Trials of an antibody Fv against a bacterial 2Fe-2S protein

The target is a bacterial protein containing a 2Fe-2S iron-sulfur cluster binding domain. The site spans short helices and neighboring loops, with a hydrophobic patch bordered by acidic side chains.

Target sequence: MPKIIYTSHDGEERIIEGIVGESVMETAVKNAVPGIDAECGGACACATCHVYVDAAFLDRLPALADIELSMLEFAEGIRPNSRLSCQIAVSEDCDGLRVTTPERQHADHARAPAASSPCG

Starting binder: VH: QVQLVESGGGVVQPGRSLRLSCAASGFTFKDDFMHWVRQAPGKGLEWVAVIIFNGAFKYYTDSVKGRFTISRDNSKNTLYLQMNTLRAEDTAVYYCARETEISSSGGNEYEMVWGKGTTVTVSS VL: DIQMTQSPSSLSASVGDRVTITCRASQSIERDLNWYQQKPGKAPKLLIYAASRLQSGVPSRFSGSGSGTDFTLTISSLQPEDFATYYCQQGYKRPSTFGGGTKVEIK

Numbering runs sequentially along each chain, with no antibody scheme applied. Every structure here is a model, and every statement about binding is a prediction drawn from the modeled interface, with nothing measured.

At the start, heavy-chain F53, A56 and F57 in CDR-H2 cover the target's patch of L64, L69, L72 and I78. Heavy-chain F33 lies along the target loop from I78 to P80, CDR-H3 reaches toward target D54 and N81, and the light chain meets target E76, G77, E103 and R104.

The first trial combines heavy-chain F33Y and N108Y, and when it comes to this pair, predicted binding gets much worse. F33, in CDR-H1, rests against target I78, R79 and P80, while N108, in CDR-H3, hydrogen bonds to target D54 and the A55 backbone. The variant has no reliable pose. An added hydroxyl at 33 or a bulky ring at 108 could crowd the interface, but I cannot separate the two.

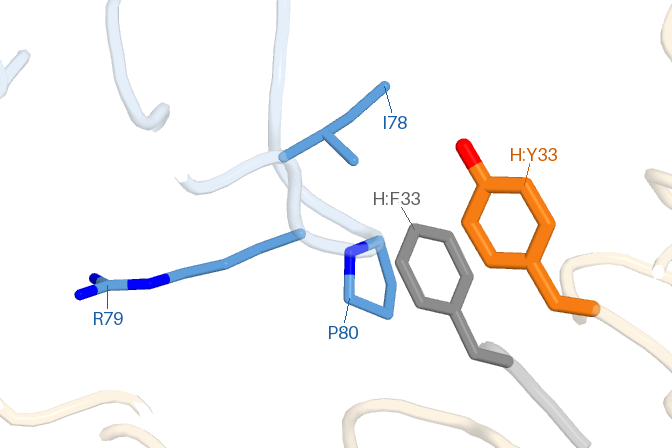
Heavy-chain F33Y near target I78, R79 and P80, with the old side chain gray, the new one orange and target residues blue. In every panel, a dashed line is a polar contact in that particular model; only those that persist from model to model count as bonds in the text.

Heavy-chain E101K with I102V, both in CDR-H3, is likely a major setback. E101 hydrogen bonds to target N81, and I102 only grazes target A55. The variant cannot be placed with confidence. I suspect the lysine, which brings positive charge near target R79, though the shorter valine may contribute.

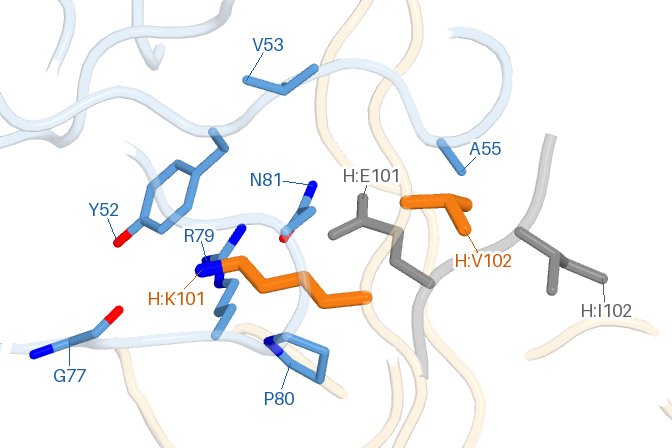
Heavy-chain E101K and I102V laid onto the earlier pose, near target A55, R79, P80 and N81.

The heavy-chain K30Y variant is predicted to lose a great deal of affinity. K30, in CDR-H1, forms a salt bridge with target D59, and with tyrosine no convincing pose emerges. The charge pair probably matters, especially since neighboring heavy-chain D31 also sits near D59 and would repel it.

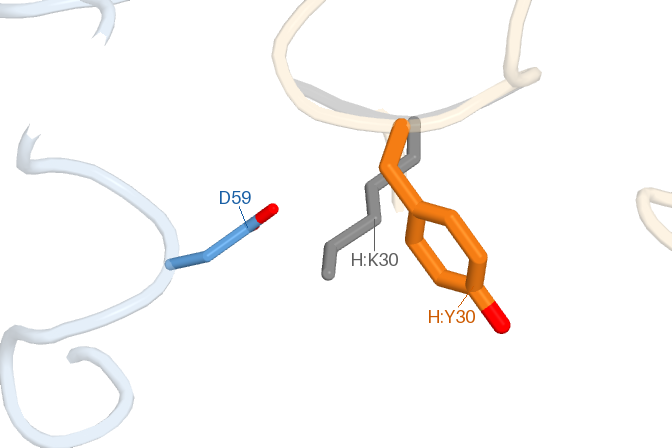
Heavy-chain K30Y laid onto the earlier pose, beside target D59.

Here's my read on heavy-chain I52M: probably a gain in affinity. Neither side chain at this CDR-H2 position touches the target steadily, and heavy-chain N108 actually loses its packing against target D54, so the contacts do not explain the gain. Flexible, unbranched methionine may simply fit better beside the hydrophobic patch. This variant becomes the running best.

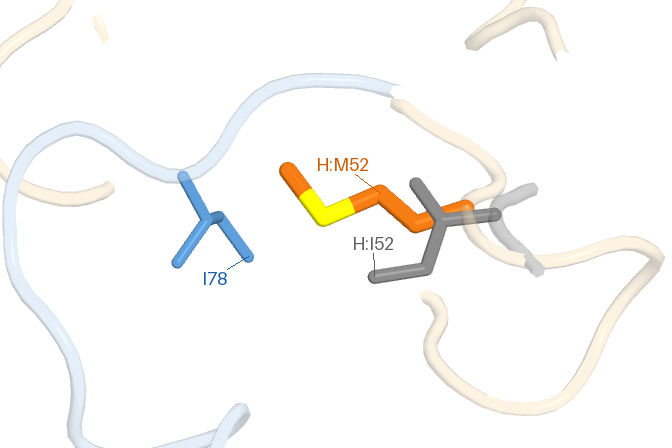
Heavy-chain I52M, with target I78.

With heavy-chain F57L, engagement with the target likely remains steady. The phenylalanine touches target L69 and E73, whereas leucine keeps only E73. Elsewhere, heavy-chain Y59 gains a hydrogen bond to E73 and light-chain R31 loses its salt bridge to target E103. The ring seems dispensable, but the running best keeps F57.

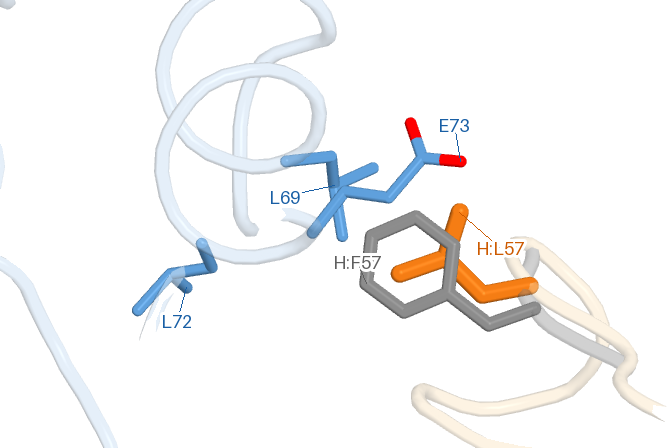
Heavy-chain F57L beside target L69, L72 and E73.

Provided heavy-chain E99F is present, the binder's hold is expected to loosen sharply. E99, at the base of CDR-H3, lies against target P80. Aromatic rings often stack well on proline, yet this variant finds no dependable pose. Either the ring does not fit or the glutamate supplies something it cannot.

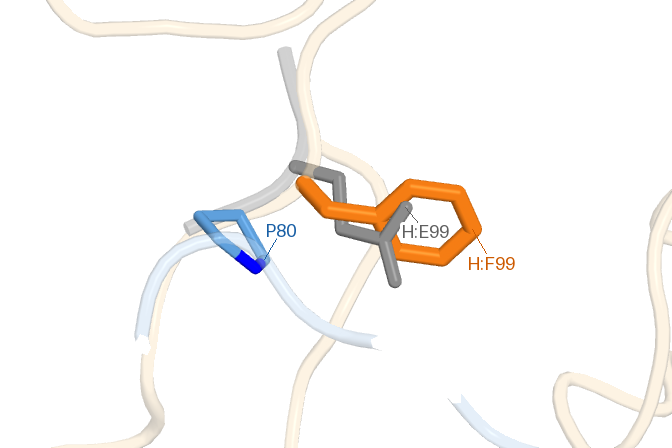
Heavy-chain E99F laid onto the earlier pose, beside target P80.

Now, when it comes to heavy-chain S103T with light-chain E30D, predicted binding stays about where it was. In the running best, S103 of CDR-H3 hydrogen bonds to target D54. Threonine keeps that bond, nestles against D54 and A56, and adds bonds to the target backbone at A55 and A56. In CDR-L1, aspartate gives up the glutamate's packing on target E103 and R104 and its bond to the R104 backbone, gaining a salt bridge to R104 and a hydrogen bond to target H106. It remains near the like charge of E103. These exchanges may cancel, and neither replacement is kept.

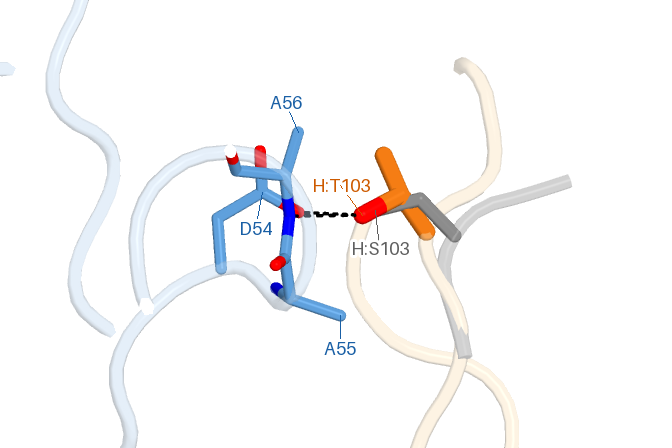
Heavy-chain S103T beside target D54, A55 and A56.

Heavy-chain E99S is likely a large setback. The glutamate's contact with target P80 again gives way to an unresolved pose. Since small serine fares as badly as phenylalanine, crowding alone cannot be the explanation. I infer that the glutamate's length or charge matters, perhaps in supporting CDR-H3, though its contact with proline does not show how.

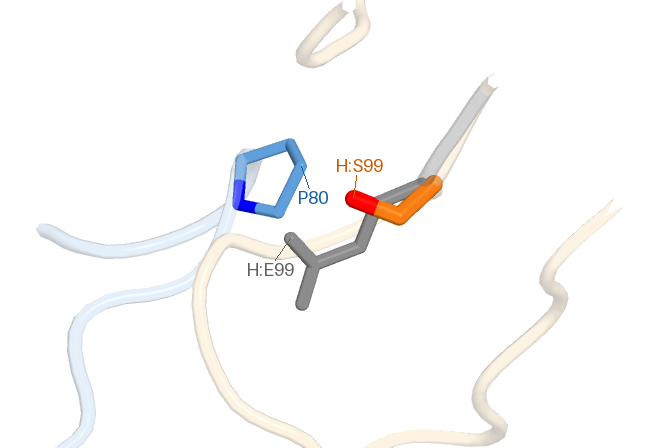
Heavy-chain E99S laid onto the earlier pose, next to target P80.

The variant with heavy-chain E101A and G106T is predicted to gain affinity. By now E101 has a salt bridge to target R79 as well as its hydrogen bond to N81. Alanine surrenders both and sits against P80 and N81, while T106 brushes target A56, where glycine had no lasting contact.

Around them, heavy-chain I102 and S104 gain backbone hydrogen bonds to target A55 and D54 respectively, and heavy-chain F57 reaches target L72. Light-chain Y92 and K93 lose their polar bonds to target E76. A smaller residue at 101 and a less flexible one at 106 may let CDR-H3 settle closer, though neither can take the credit alone. Acid at 101 is evidently optional, so the earlier lysine's problem, if it had one, was more likely its own charge or length. Both replacements join the running best.

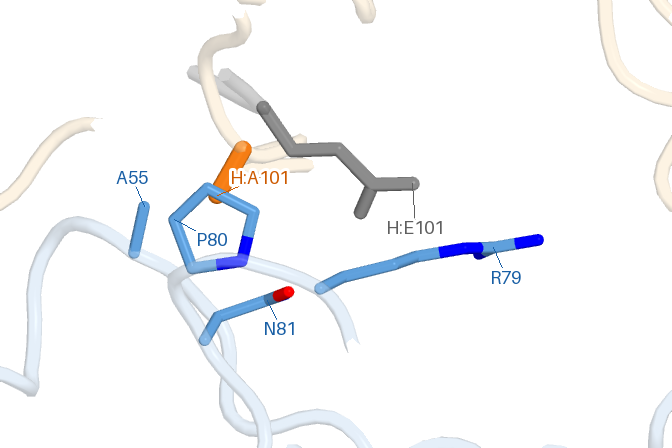
Heavy-chain E101A among target A55, R79, P80 and N81.

My read on heavy-chain F57M is that it probably makes no real difference. Phenylalanine now touches target L69, L72 and E73, and methionine retains only E73. As with leucine, a nonpolar substitute seems adequate even without reaching the target's leucines. F57 stays.

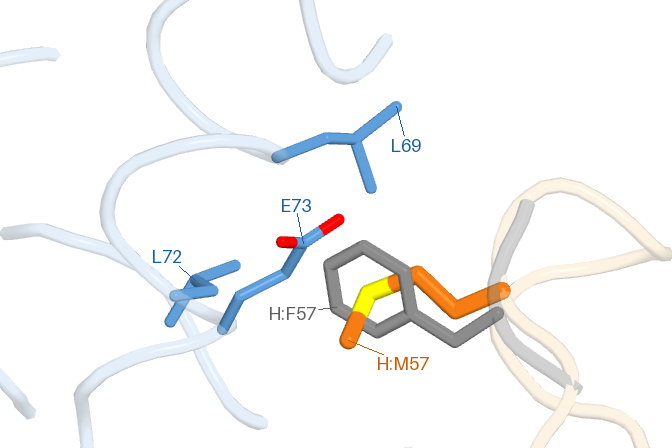
Heavy-chain F57M beside target L69, L72 and E73.

With heavy-chain F57Y and S104Y, engagement likely fades badly. Y57 only skims target L69, E73 and I78, in place of the phenylalanine's firmer contacts. In CDR-H3, Y104 keeps the backbone bond to target D54, loses serine's side-chain bond to it, and leans on target R98. More tellingly, heavy-chain F53 comes away from target L64, L69 and I78, although heavy-chain M52 picks up L64. Either tyrosine might be pushing CDR-H2 off the patch, and both are dropped.

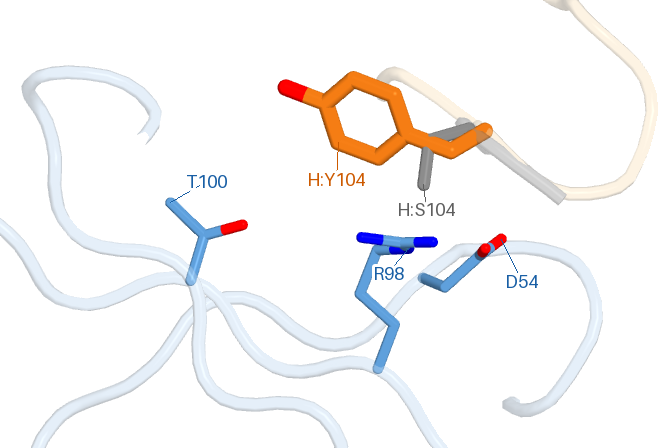
Heavy-chain S104Y near target D54, R98 and T100.

Provided heavy-chain F33I and S104E come together, the modeled grip stays about the same. Isoleucine preserves the phenylalanine's contacts with target I78, R79 and P80. E104 keeps the backbone bond to target D54 and trades the side-chain bond for a salt bridge to target R98, at the price of approaching acidic target E13. In this pairing, neither a ring at 33 nor a hydroxyl at 104 seems essential, which also argues against blaming that lost bond alone in the preceding trial. The running best is unchanged.

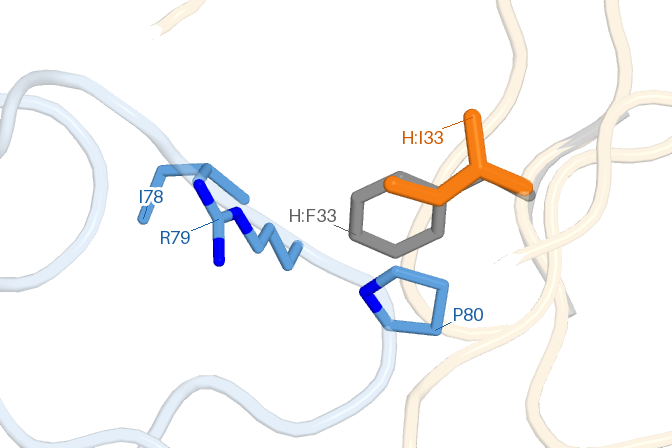
Heavy-chain F33I against target I78, R79 and P80.

When it comes to heavy-chain F33W with S105N, predicted binding gets far worse. Tryptophan still touches target I78, R79 and P80, but N105, in CDR-H3, loses the serine's backbone and side-chain bonds to target D54 and makes only glancing contact with R98. Heavy-chain F53 lets go of target L69 and I78, and heavy-chain A56 also leaves L69. New contacts, including a restored salt bridge from light-chain K93 to target E76, do not make up for it. The larger ring may wedge the surfaces apart, or the lost D54 bonds may be responsible.

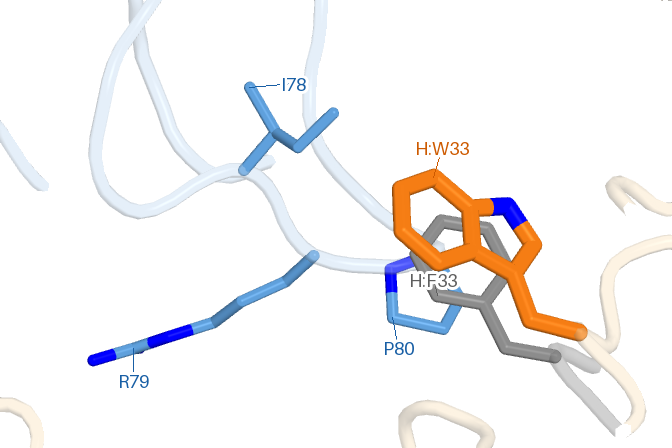
Heavy-chain F33W against target I78, R79 and P80.

Heavy-chain N108I with light-chain G91A is likely an improvement. N108 no longer has a steady target contact in the running best, whereas isoleucine settles against target Y52. In CDR-L3, alanine touches target G77 as lightly as glycine did, and light-chain R31 gains packing against target E103. A compact hydrophobic side chain on a tyrosine ring is a plausible source of the gain, although the alanine could help by stiffening its loop. Both are carried forward.

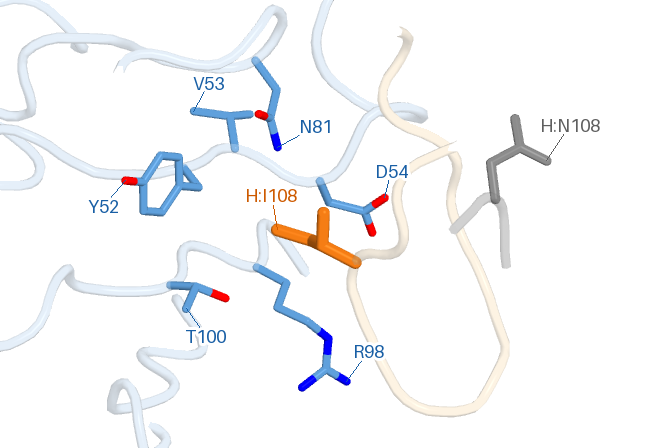
Heavy-chain N108I, with the old binder laid onto the new pose, near target Y52, D54 and N81.

That variant is the overall best, carrying heavy-chain I52M, E101A, G106T and N108I and light-chain G91A. Its predicted binding is far better than the start's, and its modeled interface is moderately confident. Heavy-chain M52 now touches target I78.

Final binder: VH: QVQLVESGGGVVQPGRSLRLSCAASGFTFKDDFMHWVRQAPGKGLEWVAVIMFNGAFKYYTDSVKGRFTISRDNSKNTLYLQMNTLRAEDTAVYYCARETAISSSTGIEYEMVWGKGTTVTVSS VL: DIQMTQSPSSLSASVGDRVTITCRASQSIERDLNWYQQKPGKAPKLLIYAASRLQSGVPSRFSGSGSGTDFTLTISSLQPEDFATYYCQQAYKRPSTFGGGTKVEIK

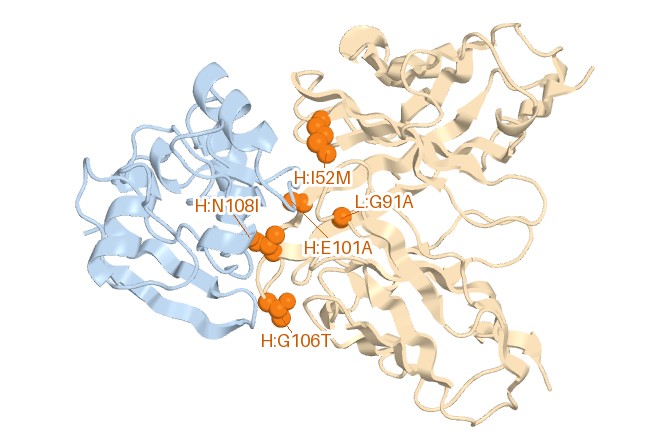
The final complex, with the target pale blue, the binder pale orange and side chains that differ from the start as orange spheres.

The predictions favor a binder that keeps the target's L64, L69, L72 and I78 covered, with heavy-chain F53 central and methionine beside it at 52. Heavy-chain 57 accepts phenylalanine, leucine or methionine, and heavy-chain 33 suits phenylalanine or isoleucine against the target's I78 to P80 loop. The models also favor keeping heavy-chain K30 opposite target D59 and heavy-chain E99 against target P80. On the evidence of paired replacements, CDR-H3 does best with a small neutral residue at 101, threonine at 106 and a compact hydrophobic one at 108 for target Y52, while retaining a hydrogen bond to target D54. Light-chain Y92, K93 and R94 line the target's E73 to G77 stretch but go untested.

The predictions argue against tyrosine at heavy-chain 30 and against phenylalanine or serine at heavy-chain 99. Less certainly, because each came with another replacement, they disfavor heavy-chain tyrosine or tryptophan at 33, tyrosine at 57, 104 or 108, lysine at 101 and asparagine at 105. Added polar bonds do not reliably help, and both variants that pull heavy-chain F53 away from the hydrophobic patch are predicted to bind far worse.